Engineer: A glutamate stands out on this target, a DUF2442 domain-containing protein, sitting in a strand between two leucines. How does the nanobody meet it?

Target: MIRPADVEARDGYRIWLRYSDGTMGEIDLSHLAGRGVFKAWNKRAFFETVHVSEVGAIAWGEDLELCPDALYMQLTGKSVEEVMPGARTLIADA

Starting nanobody: QVQLQESGGGLEQPGGSLRLSCATSGVDLRGNGVGWYRQAPGKQRELVATFPRGAGIEYADFVEGRFTISRDNAKNTVYLQMNGLRPEDTAVYYCHAKVFLLGGLASYRYWGQGTQVTVSS

Computed backbone of the complex, before any changes:
Amino acid sequence: MIRPADVEARDGYRIWLRYSDGTMGEIDLSHLAGRGVFKAWNKRAFFETVHVSEVGAIAWGEDLELCPDALYMQLTGKSVEEVMPGARTLIADA
Amino acid sequence: QVQLQESGGGLEQPGGSLRLSCATSGVDLRGNGVGWYRQAPGKQRELVATFPRGAGIEYADFVEGRFTISRDNAKNTVYLQMNGLRPEDTAVYYCHAKVFLLGGLASYRYWGQGTQVTVSS
Repeated sequence: MIRPADVEARDGYRIWLRYSDGTMGEIDLSHLAGRGVFKAWNKRAFFETVHVSEVGAIAWGEDLELCPDALYMQLTGKSVEEVMPGARTLIADA
Repeated sequence: QVQLQESGGGLEQPGGSLRLSCATSGVDLRGNGVGWYRQAPGKQRELVATFPRGAGIEYADFVEGRFTISRDNAKNTVYLQMNGLRPEDTAVYYCHAKVFLLGGLASYRYWGQGTQVTVSS
């Protein structure tokens, strides 16, 4: 069972991630910035609250989360089928 | 925008019943997680019952079959039927929605204002 272990904010809208299998790297989230609920990231201090939540999500503050499996697929290049059987294709914009 | 409004709280005797309602707007009850949490004085919020995204219903262990969550999708309303009330059920009960975005790759949690349930002898 692969779970996020660490996350840190980086410059811009990038985050660094490490997973329980040792996979690590940075992901650029700038394509989401300024859109919908992600307008909260306009405050740098809020973006820097990124953490691994108690349930293992990648979260900012108390209410905003990204799916850790989706981020894992992005880091590793694995398909949705390999990581999340039955997962839906990403829909642009929230 | 998502809005959640609880009602139906109040004062009851041990063994009594209450029915909580949560009127929702801006959320599709069938596609998102919806349910109830509670917070007693000096404690953290804890799950009571939820329809998670997908199939099924989840109840906290302390419910012990006493509460039933239901929903009316046509009325955009979620209910919690509370039977066999005990003093330890005294808490503020919050309607909760976990709204999934970007095809499920992101989510945002919304909370109602809460409704007080008090159970005293």

Analyst: That is target E65, numbering each chain sequentially rather than by an antibody scheme. The binder's CDR3 runs alongside it, pairing backbones with target D63, E65 and C67, while binder K98 and R109 form salt bridges to E65. Target L32, V37 and F38 offer a hydrophobic helical surface nearby. All structures and binding effects here are computed, not measured.

Engineer: Take L101V+G103A+L105Y+Y108L in CDR3. L101 touches target V37, G103 grazes I91, L105 bonds to the C67 backbone, and Y108 lies against V37, D63 and L64.

Analyst: Predicted binding is essentially unchanged, so the parent sequence stays. Y105 reaches target L32, L66 and A70 and hydrogen-bonds to Q74. However, the pose shifts, V101 loses V37, and both L108 and binder W111 lose D63. Gains and losses may cancel.

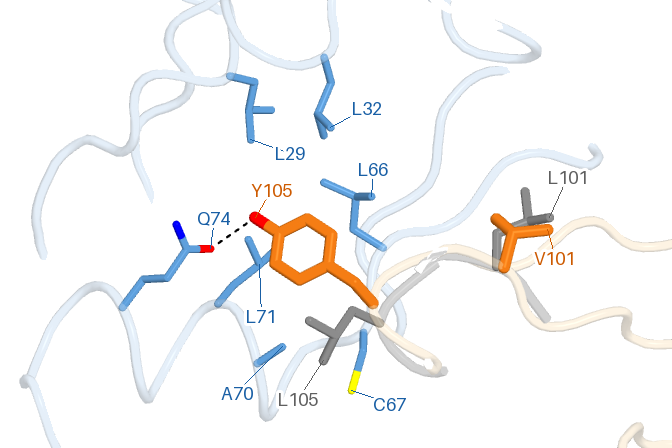
L105Y and L101V near target L32, L66, A70 and Q74, with old side chains gray, new ones orange and target residues blue. Throughout, dashed lines are the polar contacts of just the one model drawn; the text counts only contacts that most of the models share.

Engineer: What about R109H alone? Besides its salt bridge, the arginine rests on target D63 and bonds to the E62 and D63 backbones.

Analyst: It ranks higher and becomes the parent sequence. Histidine gives up the salt bridge and the E62 bond, keeps D63, and both lies against and hydrogen-bonds to E65. A compact polar ring seems to suit this acidic spot better than a long charged chain.

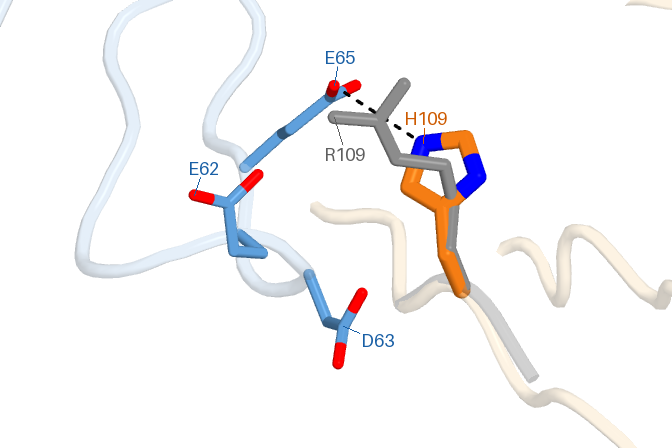
R109H beside target E62, D63 and E65.

Engineer: And L101K+G103S+Y108V+H109R? L101 meets target V37, G103 skims L90, Y108 covers V37, D63 and L64, and H109 holds D63 and E65.

Analyst: The calculation disfavors this mutant. K101 and S103 keep the old contacts, but V108 reaches only V37. The returning arginine restores its salt bridge, yet probably shares the blame with the smaller residue at 108.

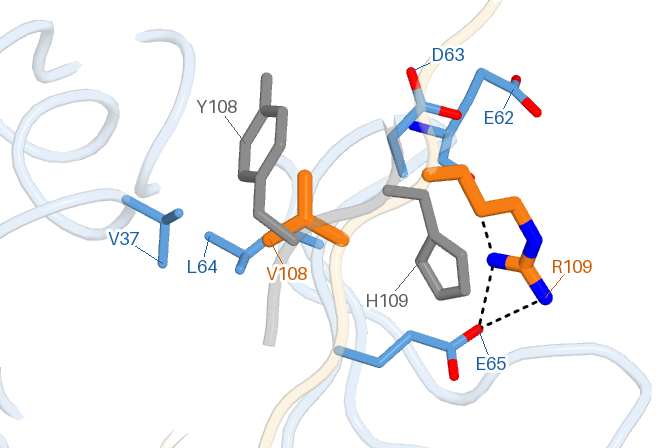
H109R and Y108V with target V37, D63, L64 and E65.

Engineer: Consider L105F+H109N. L105 offers only its backbone bond to target C67, while H109 engages D63 and E65.

Analyst: Predicted binding is improved, and both mutations carry forward. F105 keeps the backbone bond and settles among target L32, L66, A70 and L71. N109 retains D63 but loses E65. Burying the ring in that hydrophobic pocket is the likely gain, though the mutations come together.

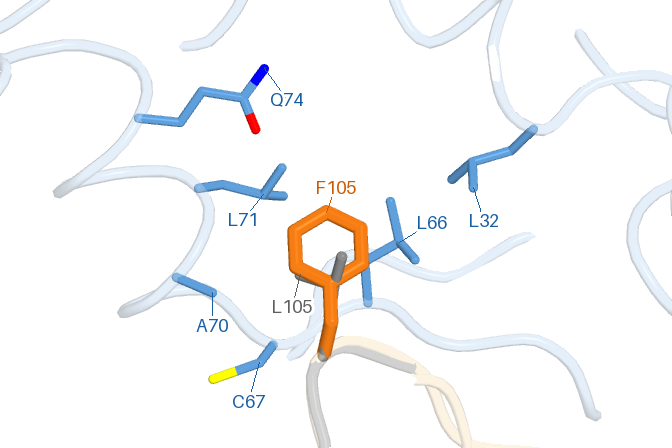
L105F among target L32, L66, A70 and L71.

Engineer: How does F105G+Y108H fare? It replaces that pocket ring and the tyrosine over target V37, D63 and L64.

Analyst: It ranks lower. H108 touches the same residues as tyrosine, whereas G105 keeps only the C67 backbone bond. The emptied pocket is the more obvious explanation.

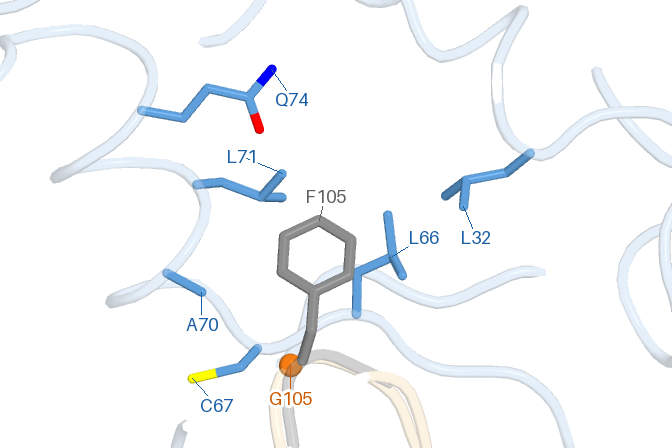
F105G near target L32, L66, C67 and L71.

Engineer: R30G+A55D+G56I+N109H reaches into CDR1 and CDR2, where binder R30, A55 and G56 make no lasting target contact. N109 sits against target D63.

Analyst: This mutant is favored by the calculation and becomes the parent sequence. H109 regains its packing and hydrogen bond with E65, a plausible source of the gain. The other mutations remain off the interface, so contacts cannot explain any part they play.

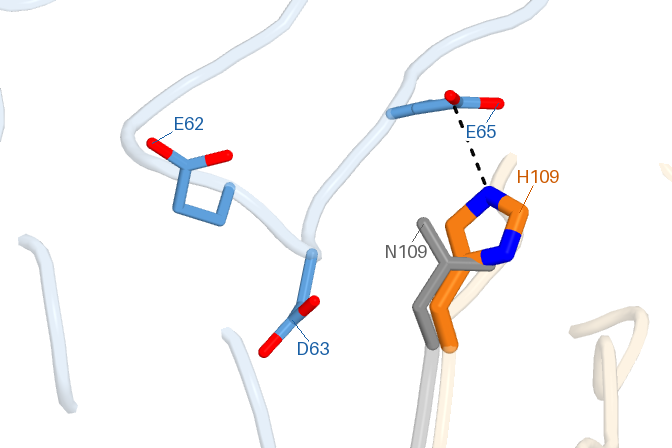
N109H next to target E62, D63 and E65.

Engineer: What does L102I do? That CDR3 leucine leans on target L32 and F38.

Analyst: It is predicted to be tolerated, with no real gain, so leucine stays. I102 keeps F38 and loses L32, suggesting that this L32 contact is dispensable.

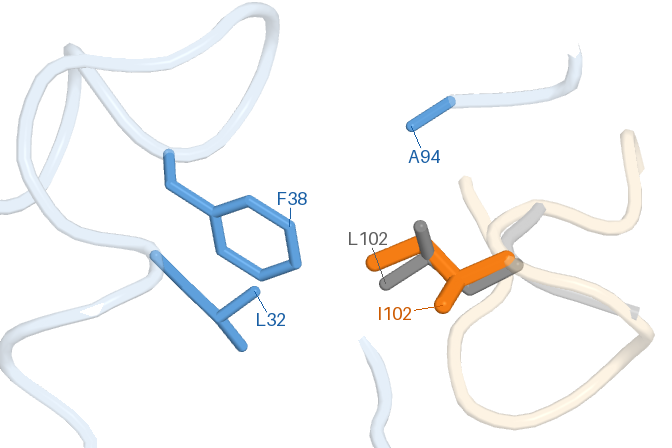
L102I near target L32 and F38, with the old binder laid onto the new pose.

Engineer: Suppose F105K+S107D. F105 fills the pocket, and S107 now hydrogen-bonds to target E65 in addition to their backbone pairing.

Analyst: Predicted binding is sharply reduced, and no reliable docking arrangement emerges. Lysine would bring charge into a hydrophobic pocket, and aspartate would face a glutamate. Either could be responsible.

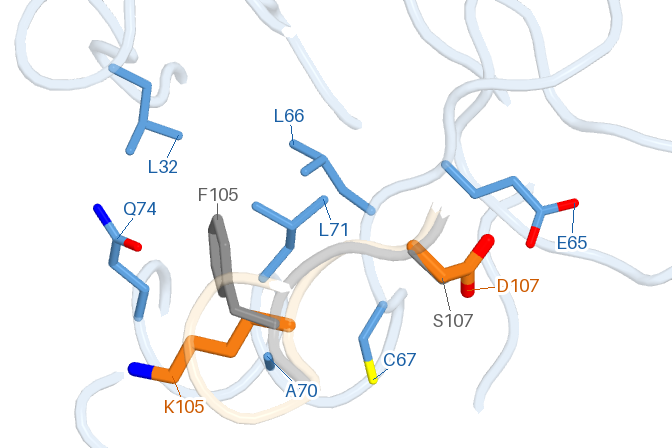
F105K and S107D near target L32, E65 and L66, with the mutant laid onto the earlier design's pose.

Engineer: And I56G+H109R? Binder I56 has no persistent contact, and H109 lies against target D63 and E65.

Analyst: The mutant ranks lower. G56 also stays clear of the target. R109 forms the E65 salt bridge, but the ring's packing and binder S107's extra hydrogen bond disappear. That fits the earlier preference for histidine, although an effect at 56 cannot be excluded.

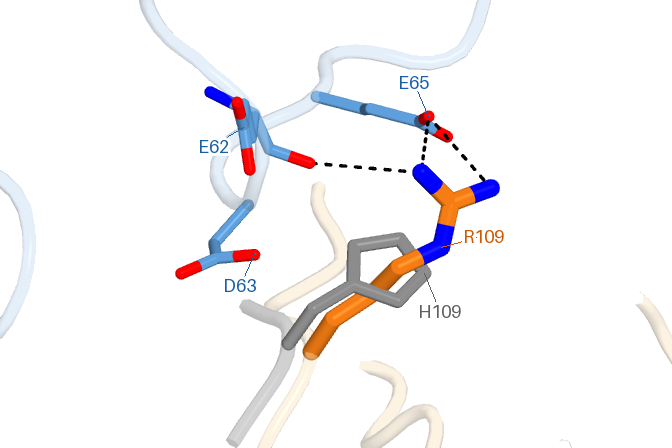
H109R alongside target E62, D63 and E65.

Engineer: Y108W+H109R changes neighbors, the tyrosine on target V37, D63 and L64 and the histidine on D63 and E65.

Analyst: The calculation strongly disfavors it. W108 adds target A40, but the pose moves and R109 keeps only its D63 backbone bond. Binder L102 loses L32, S107 its extra E65 bond, and W111 its D63 bond. The larger ring may be pushing the loop out of place.

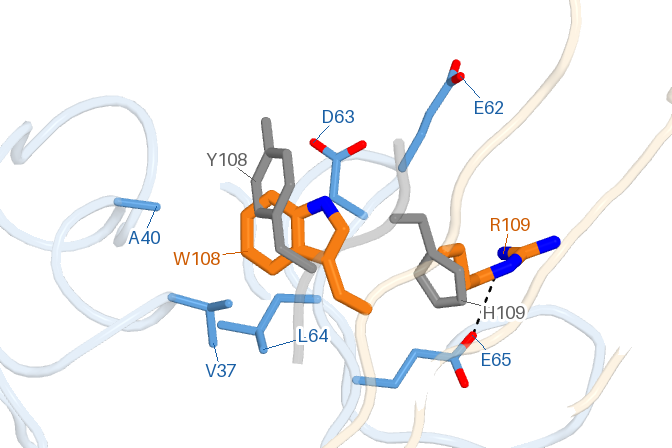
Y108W and H109R with target V37, A40, D63 and E65.

Engineer: How about L102F+F105P+S107D+Y108L? The old residues touch, respectively, target L32 and F38, the pocket, E65, and the patch around V37.

Analyst: It is predicted to be very damaging, leaving the binder's placement uncertain. Proline lacks the backbone NH used in strand pairing, and aspartate could repel E65, but no single cause can be picked out.

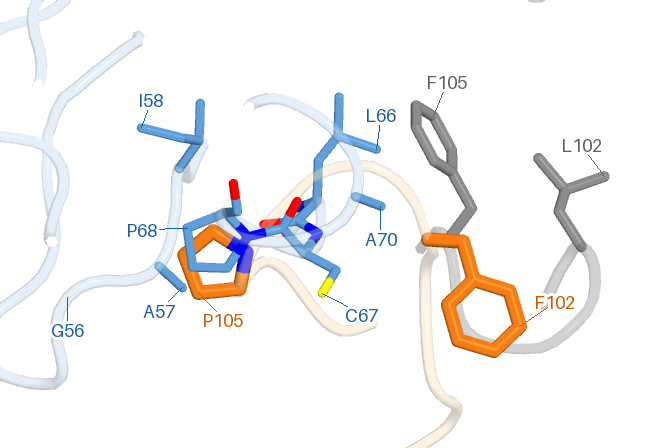
F105P and L102F near target L66, C67 and P68, with the mutant laid onto the earlier design's pose.

Engineer: Take K98Y+A106W+Y108I+H109N. K98 bridges to target E65, A106 brushes F38, E65 and L66, Y108 covers the V37 patch, and H109 holds D63 and E65.

Analyst: This ranks far lower, without a trustworthy complex to inspect. Tyrosine cannot make the salt bridge, and tryptophan may not fit where alanine sits. Both remain guesses when so much changes.

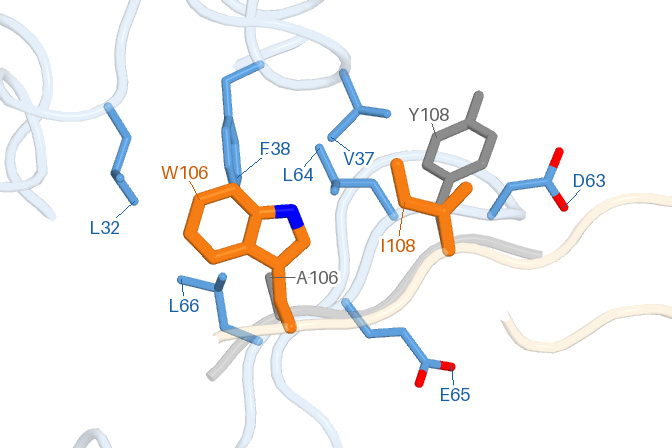
A106W and Y108I near target V37, F38 and L66, with the mutant laid onto the earlier design's pose.

Engineer: What of F105W+Y108V? F105 contacts target L32, L66, A70 and L71, and Y108 spans V37, D63 and L64.

Analyst: Predicted binding is greatly reduced. W105 keeps the C67 bond but touches only A70 of the pocket, and V108 only V37. Tryptophan may be too bulky for its site, and valine too short for its own.

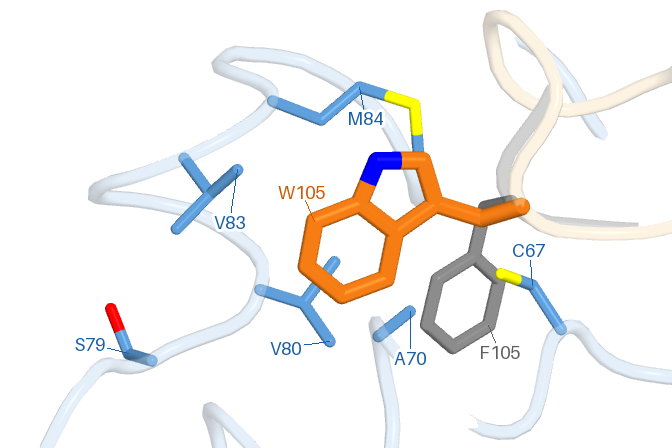
F105W near target C67 and A70, with the old binder laid onto the new pose.

Engineer: And L101A+G104L+F105S+S107W? L101 meets target V37, G104 lightly touches C67, F105 occupies the pocket, and S107 bonds to E65.

Analyst: It is heavily disfavored by the calculation, and no dependable pose is found. Hydrophobic side chains shrink at 101 and 105 while bulk arrives at 104 and 107, which could both remove packing and crowd the loop.

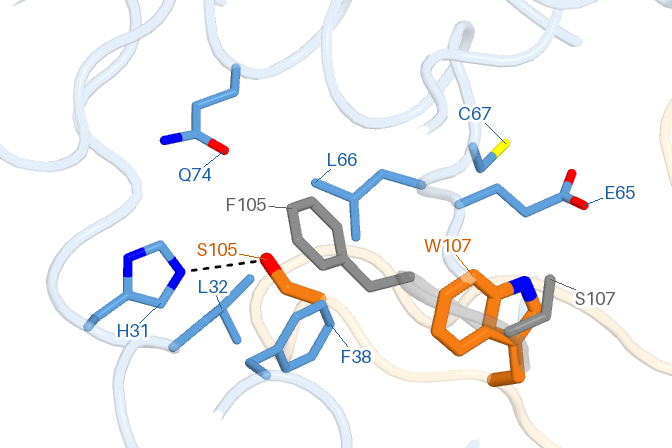
F105S and S107W near target L32, F38, E65 and L66.

Engineer: F105L+H109N swaps the pocket phenylalanine and the histidine against target D63 and E65. What follows?

Analyst: The mutant ranks much lower. N109 hydrogen-bonds to both D63 and E65, while L105 keeps C67 but reaches only A70 in the pocket. Since asparagine is also present in the favored L105F+H109N mutant, losing the phenylalanine is the likelier main cause.

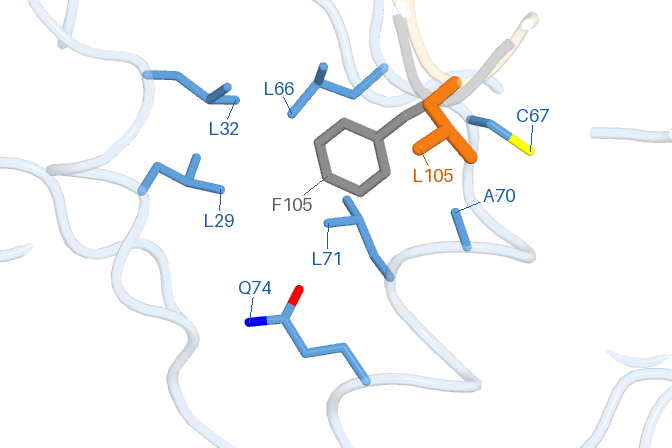
F105L facing target L32, L66, A70 and L71.

Engineer: What about Y108S alone, replacing the ring over target V37, D63 and L64?

Analyst: It is predicted to be damaging. Serine hydrogen-bonds to the D63 backbone, but the packing is gone and the pose shifts. A polar bond apparently cannot make up for covering that largely hydrophobic patch.

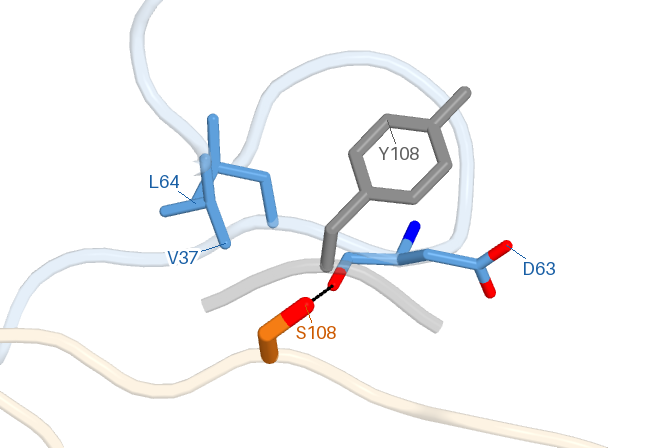
Y108S with target V37, D63 and L64.

Engineer: Consider G30N+E58K+F105L+H109N. Binder G30 and E58 sit off the interface, F105 is in the pocket, and H109 contacts target D63 and E65.

Analyst: Predicted binding is steeply reduced. N30 and K58 gain no stable contacts, and N109 still bonds to D63 and E65. The pose changes and L105 retains only the C67 bond, again pointing to the unfilled pocket.

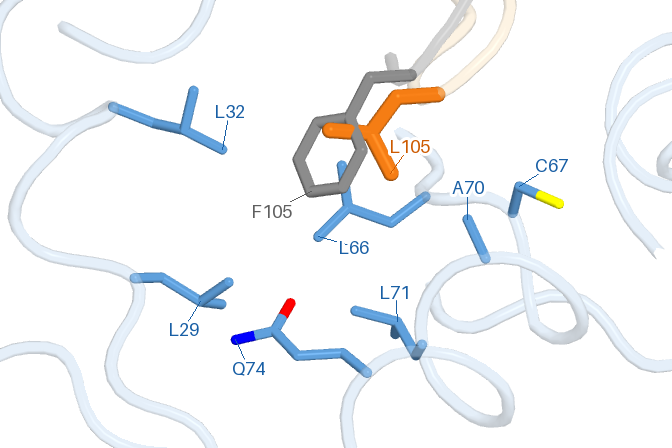
F105L beside target L32, L66, C67 and L71.

Engineer: Which design comes out best overall?

Analyst: The one carrying R30G+A55D+G56I+L105F+R109H. It ranks far higher than the start, and its interface is predicted with confidence.

Final nanobody: QVQLQESGGGLEQPGGSLRLSCATSGVDLGGNGVGWYRQAPGKQRELVATFPRGDIIEYADFVEGRFTISRDNAKNTVYLQMNGLRPEDTAVYYCHAKVFLLGGFASYHYWGQGTQVTVSS

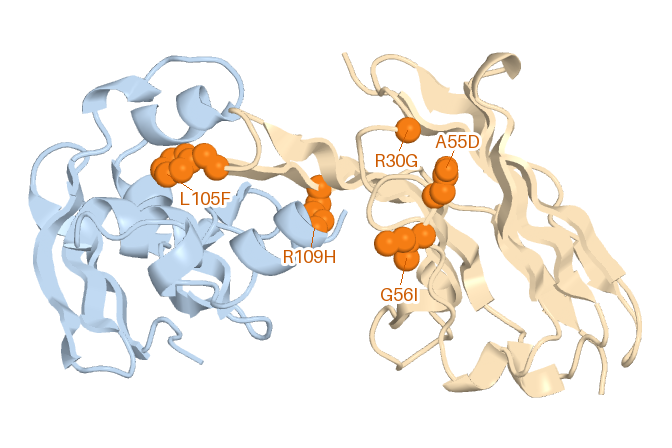
The final complex, with the target pale blue, the binder pale orange and side chains that differ from the start as orange spheres.

Engineer: So what does this target want from a binder?

Analyst: The predictions favor a CDR3 that pairs its backbone with target C67, E65 and D63 through binder positions 105, 107 and 109. They favor phenylalanine at 105 for the pocket of target L32, L66, A70 and L71, tyrosine at 108 over V37 and L64, and histidine at 109 against E65. Tyrosine also enters the pocket, but its value there is unresolved.

Binder K98, S107 and W111 supply polar contacts to the target's acidic pair, and L101 and L102 cover V37 and F38, with isoleucine tolerated at 102. The CDR1 and CDR2 mutations have no demonstrated role.

The predictions argue against arginine at 109 and serine at 108. Less directly, because other mutations accompany them, they discourage small, charged or oversized residues at 105, valine or tryptophan at 108, and aspartate or tryptophan at 107.